Engineer: The site on this DUF4440 domain-containing protein from Rhizobium mixes aromatic and aliphatic side chains with acidic and basic ones. How does a nanobody cover the greasy parts while accommodating the charges among them?

The target sequence is: MFRSFKVWARFMDPLPDFQDLMDRMTASYRAGDAAACAAMFTLDAQLYSPYAAPAFGREAIEALHQEWTHGGVPDKKLQVLQSGGSNDTAWTLNAYSEDGGKVRGNSLAVWQRGSDRVWRIRICSLNDDQREVNHGPTKSYGLLGTEQ

The starting nanobody is: EVQLVESGGGLVQPGGSLRLSCAASGRIALINVMAWYRQAPGKGRELVAGINKDGIINYADSVKGRFTISRDNAKNTLYLQMNSLRPEDTAVYYCAAQYGSAGYEVDYNEDNVDYWGQGTLVTVSS

A model of the two together, with the target as the first chain:
Amino acid sequence: MFRSFKVWARFMDPLPDFQDLMDRMTASYRAGDAAACAAMFTLDAQLYSPYAAPAFGREAIEALHQEWTHGGVPDKKLQVLQSGGSNDTAWTLNAYSEDGGKVRGNSLAVWQRGSDRVWRIRICSLNDDQREVNHGPTKSYGLLGTEQ
Amino acid sequence: EVQLVESGGGLVQPGGSLRLSCAASGRIALINVMAWYRQAPGKGRELVAGINKDGIINYADSVKGRFTISRDNAKNTLYLQMNSLRPEDTAVYYCAAQYGSAGYEVDYNEDNVDYWGQGTLVTVSS
């Protein structure tokens, strides 16, 4: 007897297609459906963003999405760039955009599969793409010197 | 889409006062910066004053102490109180909105403005 069958079976469970989950979130944004957006989060989820104070719990996340999806967001895009995880925990790095690319950035989402076997976001953190700040000709490299 | 509608422009004598308003509507939740710019005849458009979500304010040197910018987030309205008006304040005044994050330095170069209003004319003349 060399290995537990229970341990062996768990290694064979595949992760979901996170792009399908993000496509559901995108459809909810486009419809202006804040409740559908929030339902993709766990009850105790946390959402951090540069646009508002952090939201703690699904109810606060729904209230935030009432503002973020107001009237629908017809060109909302969410694309999974990378993903990983095992068992009941996963992560995705995503790109988001809306309003002709005037709003864009990345998000990191930590996903959790509940006892109902549904994957929901437990923690999400958004960062917007920063616009280049022109400091004029005396700009030297900041520490690393990246000018892009 | 965001819409900006200015009001409150007009003719006023030197030393007088005006209050400009800019009503913002549409999907404004992600707007960080609102600002007033102005363009006098034959001149480029210049920043007058700007304010971000955290209430950090910038004024052009030419208006400091005379103009006051404020923002009513509940009404989604930007204000510019203009006191001690001078003939050189004559311009079309534009409301501007910019997406972005609070806590970062704001670049008020007009090329970074995401939405403009149509403008409201202020004439300071005897």

Analyst: We can judge each step against the reference, meaning the best design so far. All structures and outcomes here come from computation rather than measurement. Numbering is sequential along each chain and follows no antibody scheme.

Engineer: What does L30→K do in the binder's CDR1?

Analyst: It is predicted to boost binding, and becomes the reference. Leucine lies against target Y51, W68 and V103. Lysine keeps the aromatic contacts and adds a salt bridge to target E98, despite the like charge of target K76 nearby. Binder R27 gives up its own bridge to E98 and moves its hydrogen bond from the backbone of target W68 to that of G72. Lysine probably suits this spot because its hydrocarbon stem can cover the rings while its tip reaches the acid.

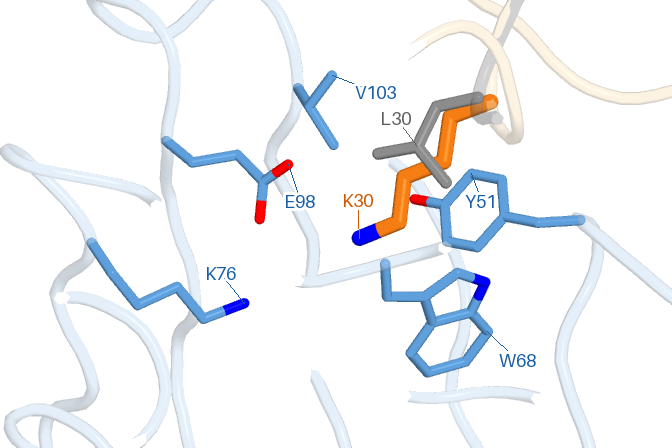
L30→K beside target Y51, W68, K76, E98 and V103, with the old side chain gray, the new one orange and target residues blue. Each close-up shows one of several predicted models, with close polar atoms joined by dashes; only those that persist from model to model count as bonds in the text.

Engineer: And K30→P at the same position?

Analyst: Predicted affinity falls sharply, so K30 stays. The variant has no reliable pose from which to read contacts. Proline cannot supply the charge that pairs with target E98, and its ring may also distort the loop.

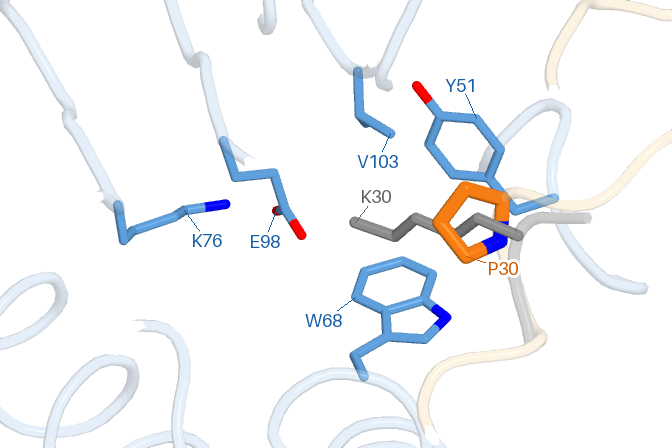
K30→P with target Y51, W68, K76, E98 and V103.

Engineer: What about D114→M in CDR3?

Analyst: That is predicted to destabilize the complex severely, and is dropped. Binder D114 forms a salt bridge with target R131, rests against target K102 and hydrogen-bonds to that lysine through its backbone. The methionine variant cannot be placed with confidence. Losing the charge pair is a plausible cause.

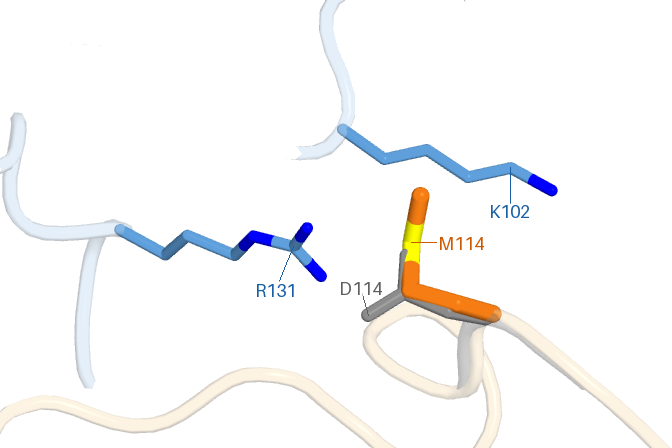
D114→M, laid onto the earlier design's pose, near target K102 and R131.

Engineer: How does K30→F compare with the reference?

Analyst: It is expected to be a weaker binder, so lysine remains. Phenylalanine touches target Y51, W68 and V103, as leucine does, but cannot form the bridge to E98. Binder R27 pairs with target E98 and D99, while binder Y115 loses its hydrogen bond to D99. Apparently, a ring here with a bridge from R27 does not match the lysine arrangement.

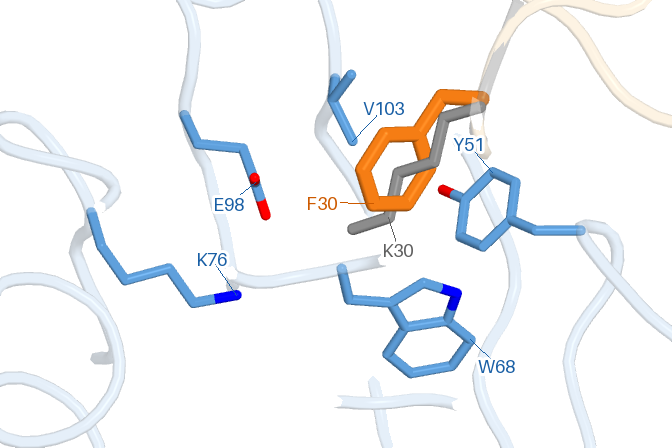
K30→F among target Y51, W68, K76, E98 and V103.

Engineer: What comes of A29→E/S101→Y, spanning CDR1 and CDR3?

Analyst: The pair is predicted to diminish binding greatly, and neither is kept. In the reference, binder A29 touches target E67, while binder S101 touches target P50 and hydrogen-bonds to D128. No dependable pose emerges for the variant. Glutamate might repel E67 and tyrosine might be too bulky, but this step cannot separate their effects.

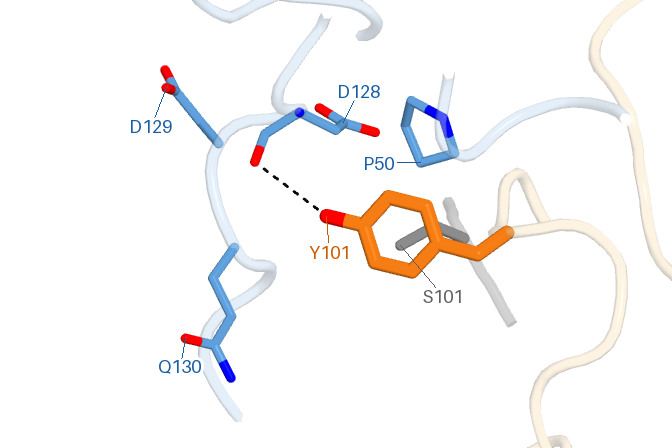
S101→Y with target P50, D128, D129 and Q130.

Engineer: And S101→P alone?

Analyst: Predicted affinity is essentially unchanged, and serine stays. Proline loses the hydrogen bond to target D128 but sits against both D128 and P50, and binder A102 gains a backbone hydrogen bond with P50. These changes may roughly cancel.

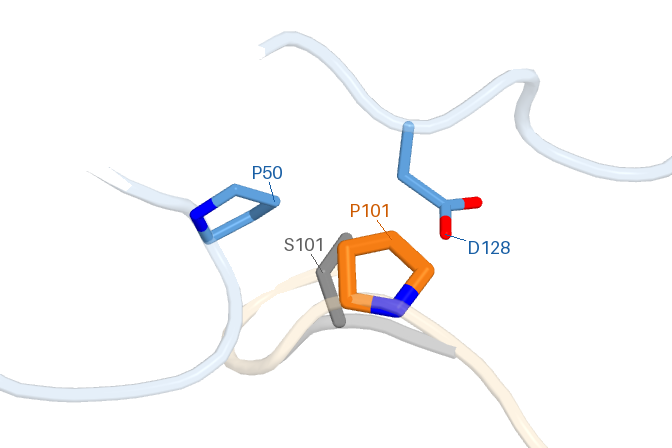
S101→P beside target P50 and D128.

Engineer: Back in CDR1, what does K30→H do?

Analyst: It is expected to be a much weaker binder and is set aside. Its placement is too uncertain to describe. Histidine is shorter than lysine and mostly uncharged at neutral pH, so it probably cannot both cover target Y51 and W68 and pair with E98.

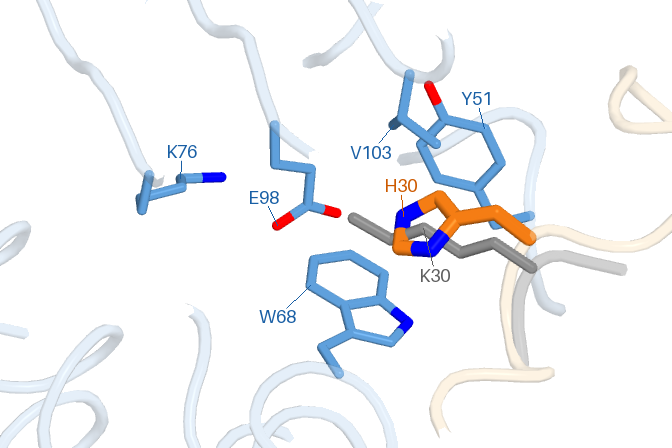
K30→H with target Y51, W68, K76, E98 and V103.

Engineer: What about A29→R next door?

Analyst: Predicted affinity falls steeply, so alanine is retained. Alanine rests against target E67, and arginine could in principle pair with that acid, yet no trustworthy pose results. Both variants with a long, charged residue here fare badly, which suggests limited room, although only this one isolates the position.

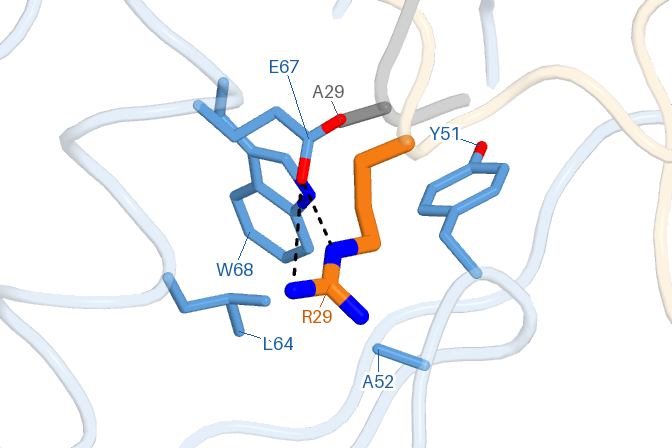
A29→R near target Y51, A52, L64, E67 and W68.

Engineer: How does N58→D in CDR2 fare?

Analyst: Predicted binding stays about level, and the reference stands. Neither asparagine nor aspartate makes lasting contact with the target, which may be why the added charge matters so little.

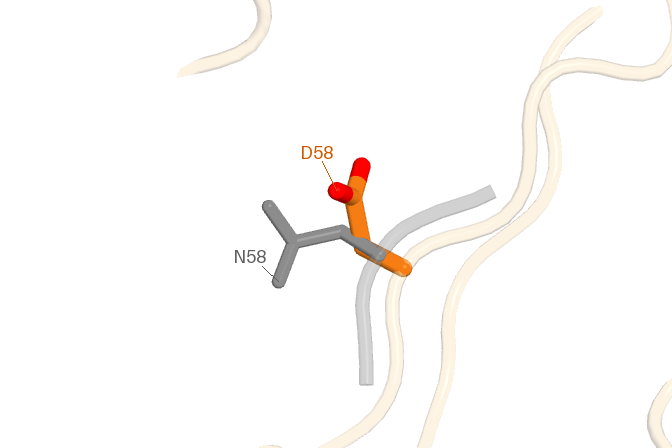
N58→D, with no target residue close enough to be drawn.

Engineer: What happens with A102→L in the binder's CDR3?

Analyst: It is predicted to stabilize the complex, and joins K30 in the reference. Alanine only grazes target P50. Leucine lies against target Y51 and A52, and its backbone hydrogen-bonds with that of P50. Some contacts go, including binder K53's hydrogen bond to the Y51 backbone and binder S101's contact with P50. Covering more of this nonpolar loop, together with the backbone pairing, seems to outweigh those losses.

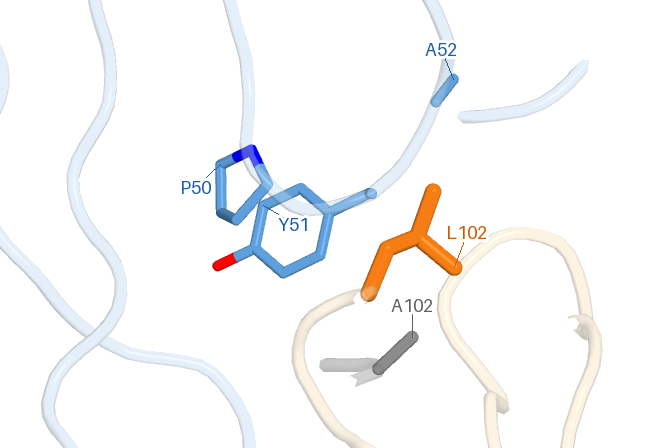
A102→L beside target P50, Y51 and A52.

Engineer: With that leucine present, what does S101→P do?

Analyst: Predicted affinity again holds steady, so serine remains. Proline trades the hydrogen bond to target D128 for contact with P50, D128 and Q130. The binder shifts on the target, and its L102 loses touch with target A52. The serine hydroxyl appears replaceable, though the exchange brings no clear gain.

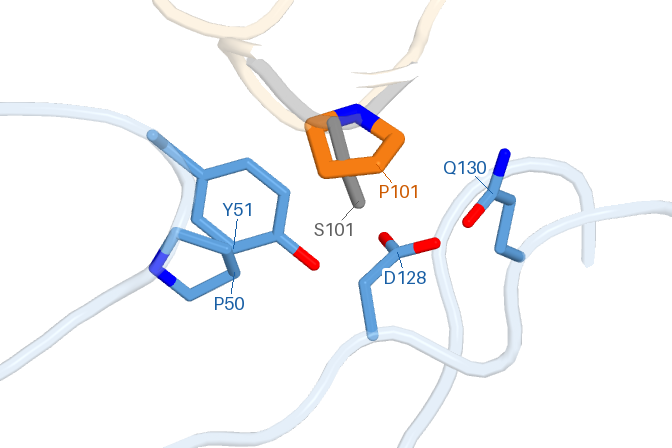
S101→P with target P50, Y51, D128 and Q130.

Engineer: And Y104→M/V106→P, further along CDR3?

Analyst: Predicted affinity rises, and both substitutions enter the reference. The contacts do not explain why. Tyrosine rests against target Q130, which methionine only brushes. Valine's faint contact with target G142 gives way to a proline with no steady partner, and binder D107 loses a hydrogen bond to the backbone of target N134. Proline might stiffen the loop usefully, but neither substitution can be credited alone.

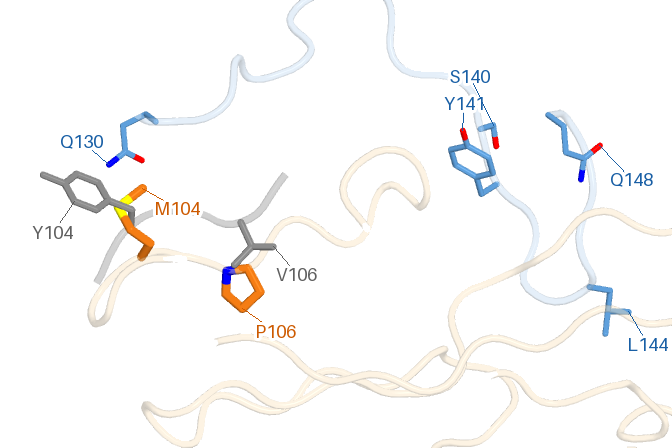
Y104→M/V106→P with target Q130, S140, Y141, L144 and Q148.

Engineer: What does K30→F/I56→T do to this reference?

Analyst: It is predicted to diminish binding sharply, and is not carried forward. Phenylalanine keeps lysine's contacts with target Y51, W68 and V103, but the E98 salt bridge passes to binder R27. Binder N112 loses its backbone hydrogen bond to target R131, and binder D114 no longer rests against target K102. Position 56, in CDR2, has no steady target contact before or after, so suspicion falls on phenylalanine, though this step does not isolate it.

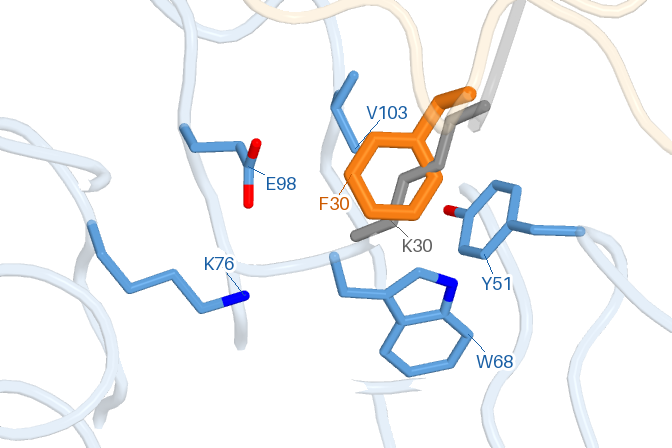
K30→F beside target Y51, W68, K76, E98 and V103.

Engineer: How about K30→V?

Analyst: Valine is expected to make a far weaker binder, so the reference is unchanged. No bound arrangement can be assigned reliably. A short, branched, neutral side chain presumably covers target Y51 and W68 less well, and it offers E98 no charge.

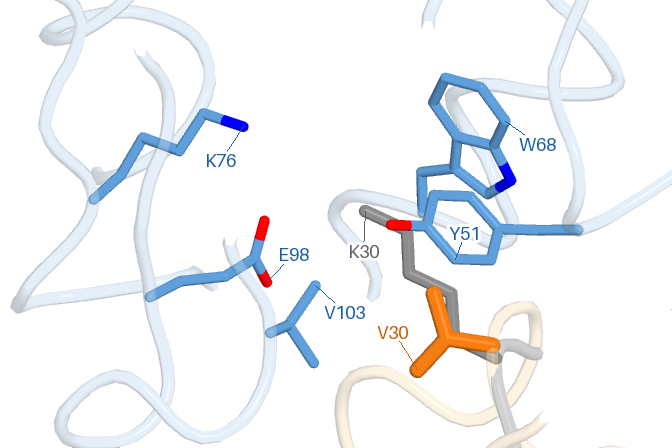
K30→V with target Y51, W68, K76, E98 and V103.

Engineer: And K30→F by itself on this reference?

Analyst: It is predicted to destabilize the complex greatly, and lysine stays. The ring touches target Y51, W68, V103 and even E98, but cannot replace lysine's salt bridge. Binder R27 again pairs with E98, and binder N112 and D114 lose the same contacts as with K30→F/I56→T. A large penalty therefore arises without the threonine. It exceeds the one for K30→F on the earlier reference, suggesting that the cost depends on the surrounding design.

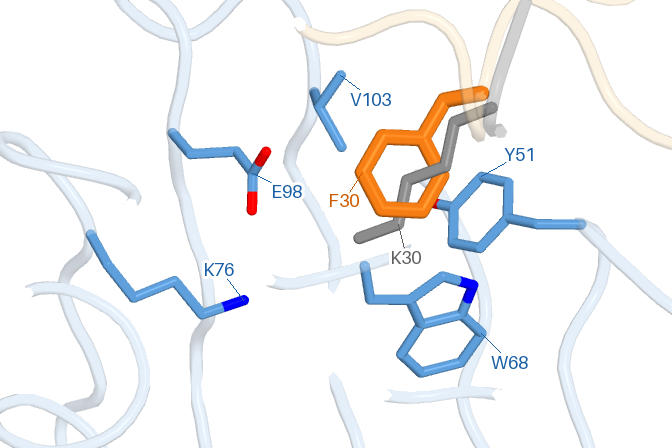
K30→F near target Y51, W68, K76, E98 and V103.

Engineer: Which design comes out best overall?

Analyst: The one carrying L30→K/A102→L/Y104→M/V106→P. It is expected to be a much stronger binder than the start, and its interface is modelled with confidence.

Its sequence is: EVQLVESGGGLVQPGGSLRLSCAASGRIAKINVMAWYRQAPGKGRELVAGINKDGIINYADSVKGRFTISRDNAKNTLYLQMNSLRPEDTAVYYCAAQYGSLGMEPDYNEDNVDYWGQGTLVTVSS

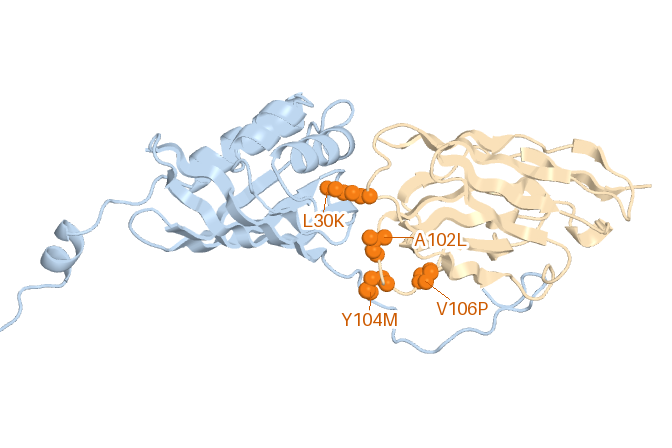
The whole final complex, with the target pale blue, the binder pale orange and the side chains that differ from the start as orange spheres.

Engineer: So what does this target want from a binder?

Analyst: In CDR1, the predictions favor lysine at position 30, long enough to lie across target Y51, W68 and V103 and charged to pair with E98. Beside it, they favor a small residue at 29, against target E67. Binder R27, never varied, hydrogen-bonds to the target backbone at H70 and G72.

In CDR3, they favor a hydrophobic leucine at 102 against target Y51 and A52, and aspartate at 114 facing target R131. Position 101 accepts serine or proline, while M104 and P106 are supported only as a pair. Binder Y99 and Y115 hydrogen-bond to target D99, and the backbone of binder N112 to target R131, though no substitution tests them.

The predictions argue against neutral replacements at 30, even aromatic ones, and against arginine at 29, methionine at 114 and the combination A29→E/S101→Y. Overall, they favor adding nonpolar contact where it leaves the salt bridges from K30 and D114 intact.